# Side-chain replacements in a minibinder against DNA polymerase III subunit delta

An arginine stands where a short strand turns into a helix on DNA polymerase III subunit delta from Rhodobacterales, placing a positive charge directly beside a run of hydrophobic residues. The starting design, a 65-residue minibinder, meets this site with three helices and an acidic tail.

Target sequence: MTDARDPLHSLRRPRLLVQAARHGQASYRRERDLRRIAGAQAMPGPVLPALLDAEAALEQTRKTGDAGYDIARHVEVLIALMAEARRLPAPA

Starting binder sequence: SAALRRMLREFRRRFEEREEAERRNGPPPPGAGYEFAISQMRQLGRQLSSRQIAELLALDEEEEI

Folding the sequences together gives this model.
């Protein structure tokens, strides 16, 4: 049983993706970047769970070698996911 | 493949070099990190098929986000 207070706990990805996402952290603009990820439609429900779902879908596409895998999009989602996770209050 | 492994190392090196430069010279201009990261990923997408990208990333070490 892991610490449920860390929504990214044990989530592991290829180092290149993590490095790229870390480079985007200081430039993250919440409203602009979430709109870019969601397109014309608002994200369903709370932001962090929606980003986790989007990231999981991209990761599945990567693992299967699907022709639709978009590495730049994957990094955009990871940037937002990591930044949104940092917005959560620290555990008690 | 050996070619994909070399390309993986090259792109990782580009990020490592920028990290080192930032430590020496201070933070980059606003937005520069995002632009660099996305441009490098788009360059990979232009050079490799989605299948080749998946193979390239499968060669990489995994890291906690």

Every structure and binding outcome here is a computed prediction, not a measurement. Each mutant is made from the baseline, the best design so far, and its replacements are carried forward only if predicted binding improves.

## 1. R12->S and E16->D

With R12->S and E16->D in the binder's first helix, predicted binding is unchanged. Binder R12 lies against target L16 and the like-charged target R15. Serine trades that packing for hydrogen bonds to target R15 and Q19, while aspartate keeps the salt bridge to R15 and also bonds to Q19. The gains and losses may cancel.

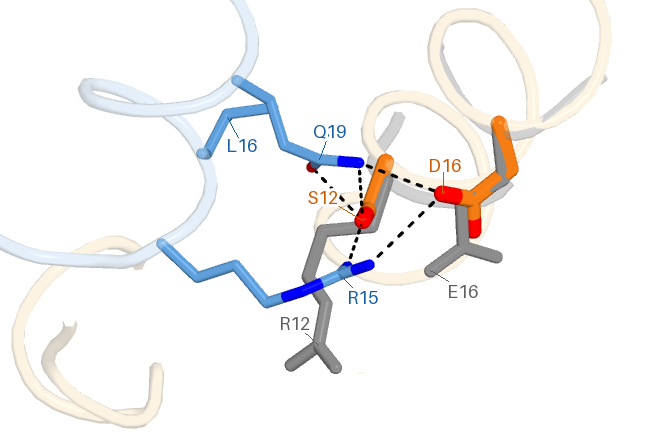
R12->S and E16->D near target R15, L16 and Q19, with old side chains gray, new ones orange and target residues blue. Dashes in these pictures mark polar contacts in a single prediction; only those that persist from model to model count as bonds in the text.

## 2. I38->V

I38->V, in the second helix, is predicted to be neutral. Isoleucine rests on target V75 and E76, whereas the smaller valine only grazes target A72 and E76. A new salt bridge from binder R42 to target E76 may offset the lost packing.

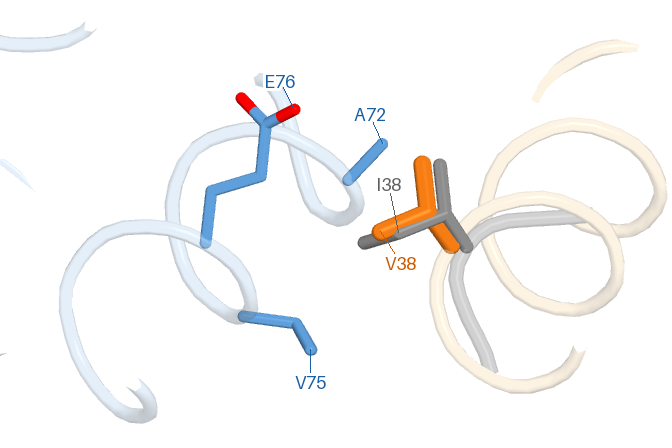
I38->V beside target A72, V75 and E76.

## 3. E62->P

E62->P, in the tail's short strand, leaves predicted binding unchanged. Packing against target R13 disappears, but the backbone hydrogen bond to target R12 survives, suggesting that the main chain matters more here than the side chain.

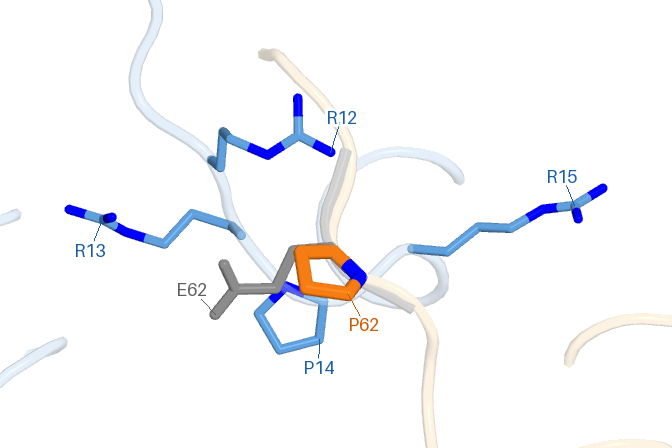
E62->P with target R12, R13, P14 and R15.

## 4. E61->D

The replacement E61->D, in the loop before that strand, has a neutral predicted effect. Both residues form a backbone-to-backbone hydrogen bond with target R15, an interaction that does not require the longer side chain.

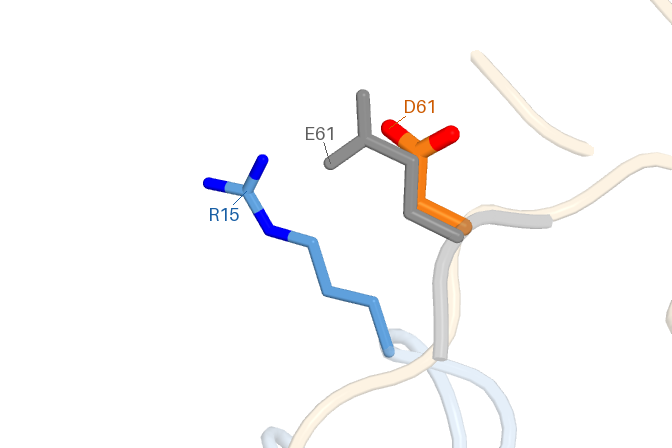
E61->D next to target R15.

## 5. E63->D

Predicted binding is unchanged by E63->D in the strand. Aspartate retains the backbone pairing with target R13 and the packing against target R15 and V18. Its salt bridge moves from target R22 to R15, which loses its bridge to binder E16, so the charges appear simply to change partners.

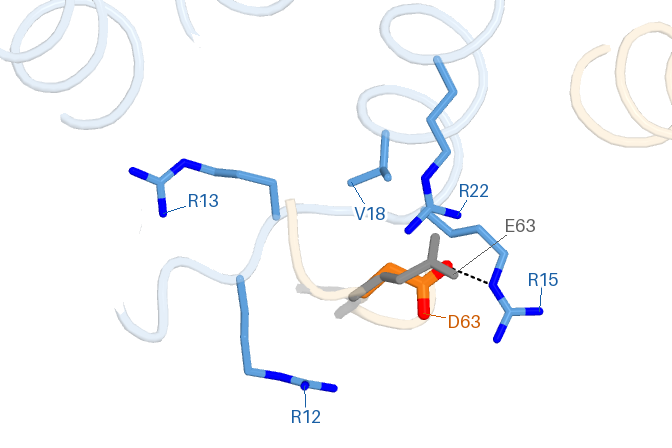
E63->D among target R13, R15, V18 and R22.

## 6. I65->W

I65->W, at the binder's C terminus, is predicted to be deleterious. Isoleucine nestles against target L11, R13 and M82 and pairs its backbone with L11. Tryptophan reaches target L11, V18 and M82 but loses that hydrogen bond. The bulky ring probably displaces the chain end, a cost that new packing between binder E64 and target R12 does not repay.

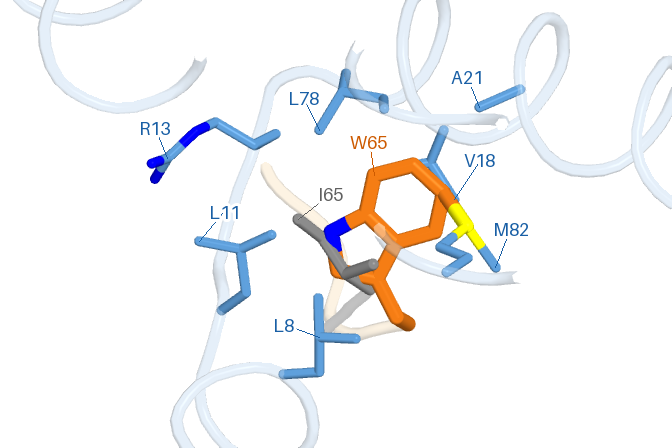
I65->W with target L11, R13, V18 and M82.

## 7. E16->D

On its own, E16->D is predicted to be neutral. The shorter acid preserves the first helix's salt bridge to target R15 and adds a hydrogen bond to target Q19. Such bonds often yield little because they replace bonds to water.

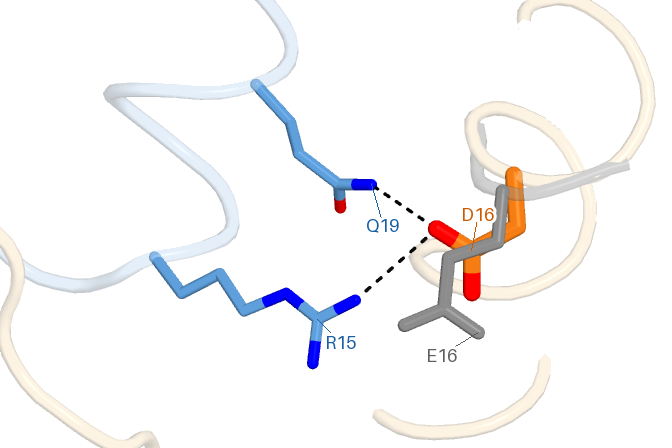
E16->D facing target R15 and Q19.

## 8. G31->N

The G31->N mutant, altered in the loop before the second helix, is expected to bind about as well as the baseline. Either residue bonds to target S27 through its backbone, so the loop apparently does not need glycine's flexibility.

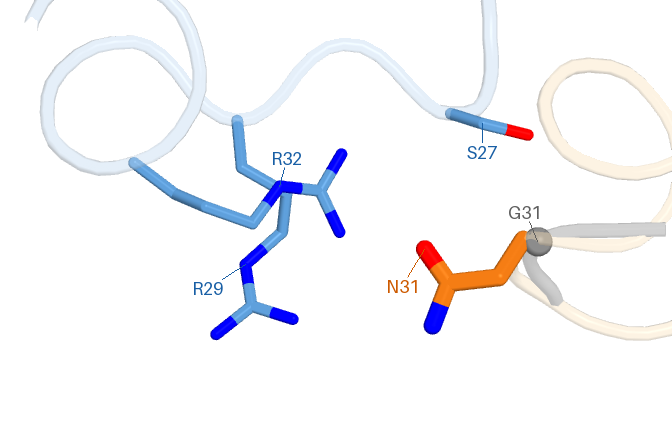
G31->N near target S27, R29 and R32.

## 9. A54->S and E63->D

Combining A54->S in the third helix with E63->D leaves predicted binding unchanged. Alanine only brushes target R62 and G65, while serine hydrogen-bonds to the R62 backbone, and binder L57 gains contact with target I71. Aspartate keeps its backbone pairing and packing but gives up the salt bridge to target R22, perhaps balancing those gains.

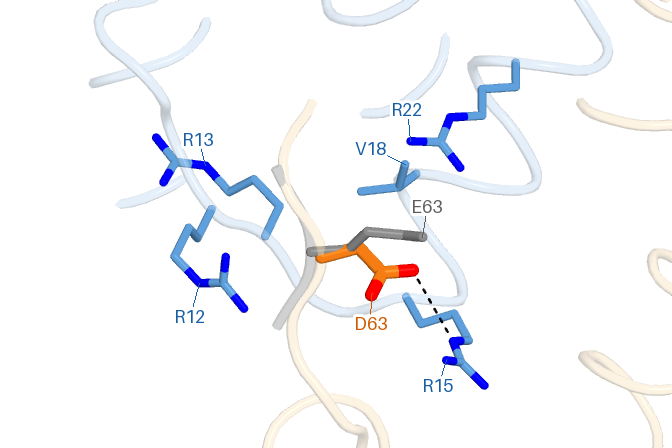
E63->D alongside target R13, R15, V18 and R22.

## 10. R18->Y and E62->W

The joint predicted effect of R18->Y in the first helix and E62->W in the strand is neutral. Tyrosine leans on target H23 as arginine does. Tryptophan keeps the backbone bond to target R12 and extends the packing from target R13 to R12 and P14. Hydrogen bonds appear elsewhere, and binder R12 leaves target L16. The contacts do not explain why the added surface brings no benefit.

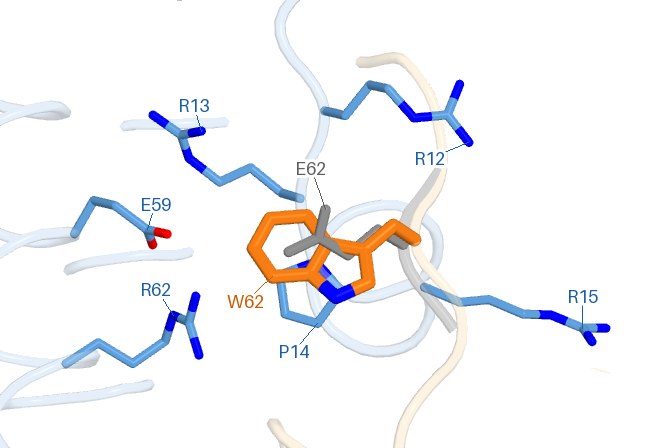
E62->W with target R12, R13, P14 and R15.

## 11. E16->L and E22->D

E16->L and E22->D, both in the first helix, are together predicted to be neutral. Leucine forfeits the salt bridge to target R15 and scarcely reaches target Q19, while either acid at binder position 22 just skims target H23. That salt bridge therefore seems dispensable.

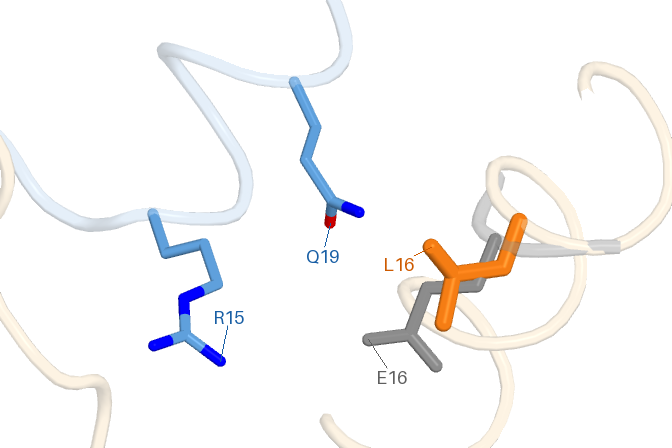
E16->L opposite target R15 and Q19.

## 12. F11->M

Predicted binding stays level with F11->M in the first helix. Methionine covers target L16 as phenylalanine does, suggesting that a nonpolar chain suffices without a ring. Elsewhere, binder R42 pairs with target E76 and binder L57 meets target I71, while binder E64 loses its backbone bond to target R22.

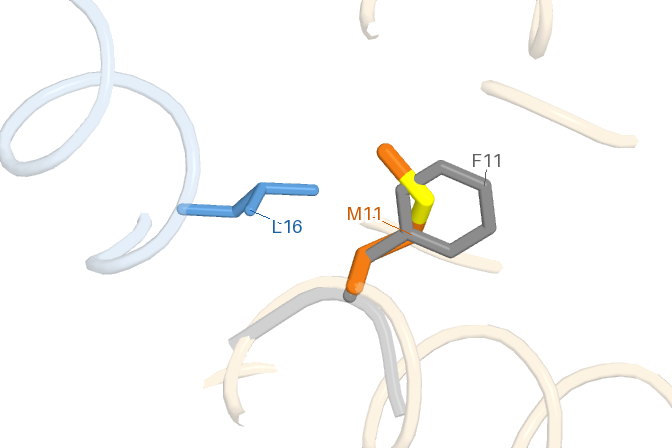
F11->M against target L16.

## 13. E19->R

The charge reversal E19->R has a neutral predicted effect. Glutamate makes only glancing contact with target Q19 and H23, and arginine with H23 alone. This first-helix position is probably too peripheral in this baseline for its charge to matter.

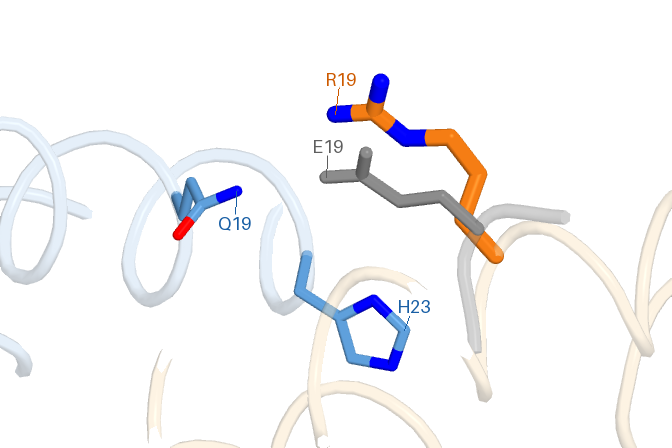
E19->R near target Q19 and H23.

## 14. A37->I and A54->G

The mutant carrying A37->I in the second helix and A54->G in the third is expected to be a weaker binder. Isoleucine adds target H23 to alanine's contact with target A20, but binder M41 loses its hold on target L16 and A20. Glycine abandons the faint contacts with target R62 and G65. Isoleucine may prop the helix away, or glycine may loosen its own helix; neither replacement is tested alone.

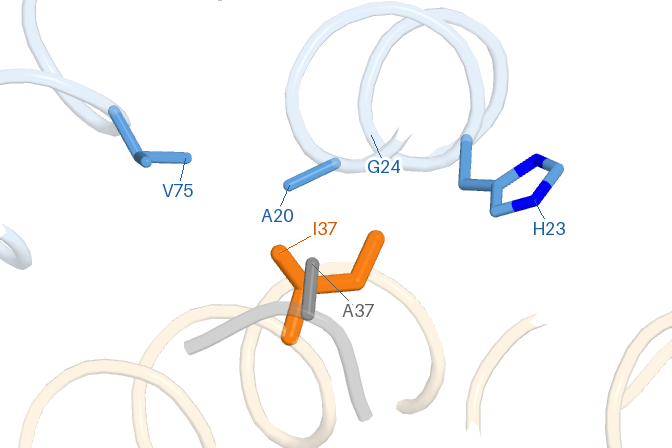
A37->I among target A20, H23, G24 and V75.

## 15. G33->P and I38->L

With G33->P and I38->L in the second helix, predicted binding is improved. Glycine hardly engages target H23, G24 and S27, whereas proline sits against H23. Leucine keeps isoleucine's partners, target V75 and E76. Proline may stiffen the start of the helix, and leucine generally suits helices better than isoleucine does, but their contributions cannot be separated. Both pass into the new baseline.

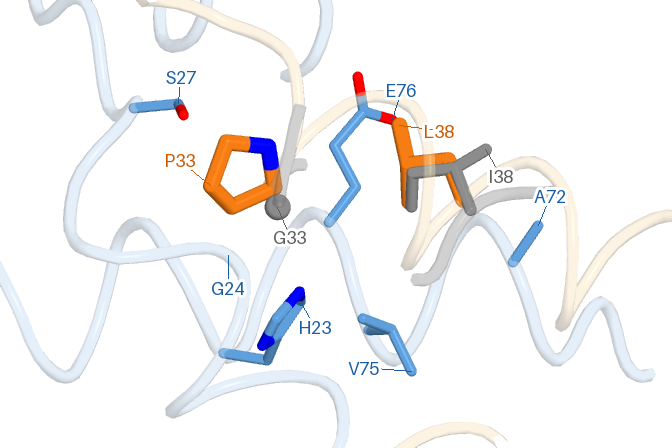
G33->P and I38->L with target H23, G24, S27, V75 and E76.

## 16. Y34->R

Y34->R, in the second helix, is predicted to be beneficial. Tyrosine lies against target S27, D33 and I79. Arginine keeps the backbone bond to S27, lies along target G24 and D33, and forms salt bridges with target D33 and E76. Binder E19 also gains a hydrogen bond to target H23. Attraction to the acids seems to outweigh repulsion from nearby target R32 and R36, and the replacement joins the baseline.

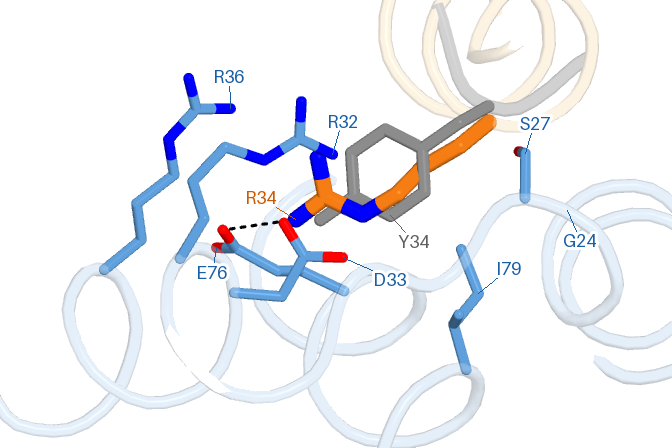
Y34->R amid target S27, R32, D33, R36 and E76.

## 17. I65->P

The predicted effect of I65->P is negative. In this baseline, the terminal isoleucine contacts target L8, L11, R13 and M82 and pairs with the L11 backbone. Proline, which has no amide hydrogen to donate, makes no lasting contact. Binder E61 and E62 lose their backbone bonds to target R15 and R12, and E61 turns to target P14 and R62. The tail appears to slip without its anchor.

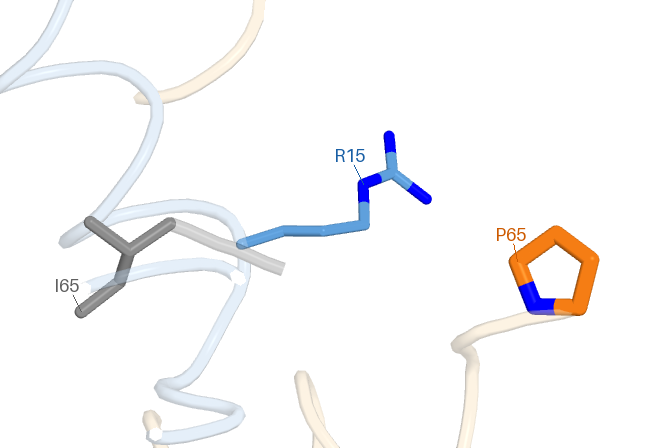
I65->P and target R15, with the old binder superposed on the new pose.

## 18. R18->A and E64->R

R18->A in the first helix and E64->R in the strand leave predicted binding unchanged. Alanine retains little of the contact with target H23. At binder position 64, a salt bridge to target R12 becomes a like-charge encounter, but the backbone bond to target R22 persists. Arginine also touches target H9 and bonds to its backbone, which may compensate.

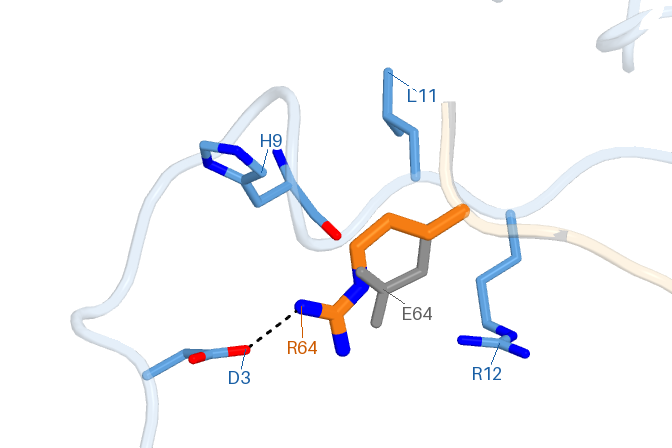
E64->R near target D3, H9, L11 and R12.

## 19. E64->R and I65->P

Predicted binding is reduced when E64->R accompanies I65->P. Arginine bonds to the target R13 backbone but loses the salt bridge to target R12. Proline again disengages, and binder E61 and E62 again lose their backbone bonds. Proline is the likelier cause, since it is deleterious alone in the predictions, whereas E64->R is tolerated in mutant 18.

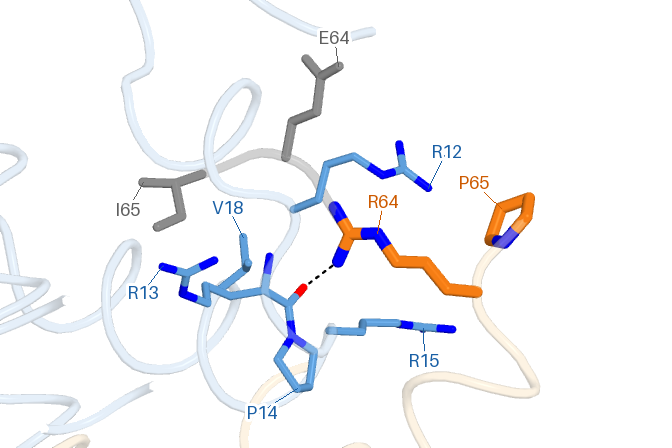
E64->R and I65->P with target R12, R13, P14, R15 and V18, the old binder superposed on the new pose.

## The resulting design

The best design overall is mutant 16, which carries G33->P, Y34->R and I38->L. It is expected to be a stronger binder than the starting design, and its interface is modelled with confidence.

Final binder sequence: SAALRRMLREFRRRFEEREEAERRNGPPPPGAPREFALSQMRQLGRQLSSRQIAELLALDEEEEI

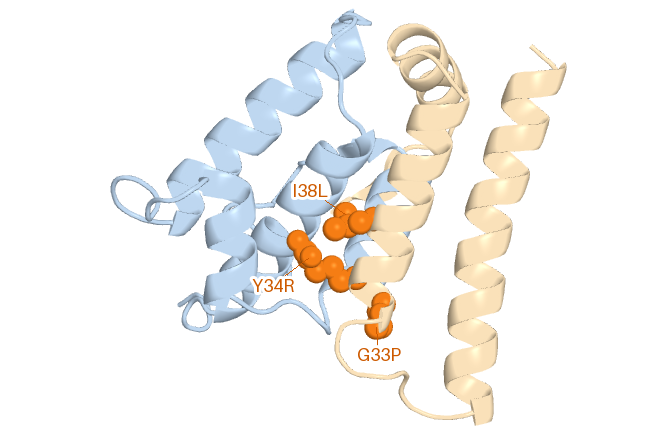
The whole final complex, with the target pale blue, the binder pale orange and side chains that differ from the start as orange spheres.

## What this target wants from a binder

The predictions favor a nonpolar core. Binder L8, F11 and F15 cover target L16, while binder A37, M41, I53 and L57 spread across the patch around target A20, Y69 and I71. Most of these positions are untested, although methionine can stand in for F11.

The predicted gains come from the second helix: proline at binder position 33 together with leucine at 38, and an arginine at 34 that reaches target D33 and E76.

Along the target strand leading into R15, the models favor backbone hydrogen bonds from binder positions 60 to 65, ending in an isoleucine seated against target L11 and M82. Positions 61 to 64 tolerate the replacements tried, as do the polar positions tested in the first helix, so an extra contact there is no promise of improvement. The predictions argue against tryptophan or proline at binder position 65, and against combining isoleucine at 37 with glycine at 54.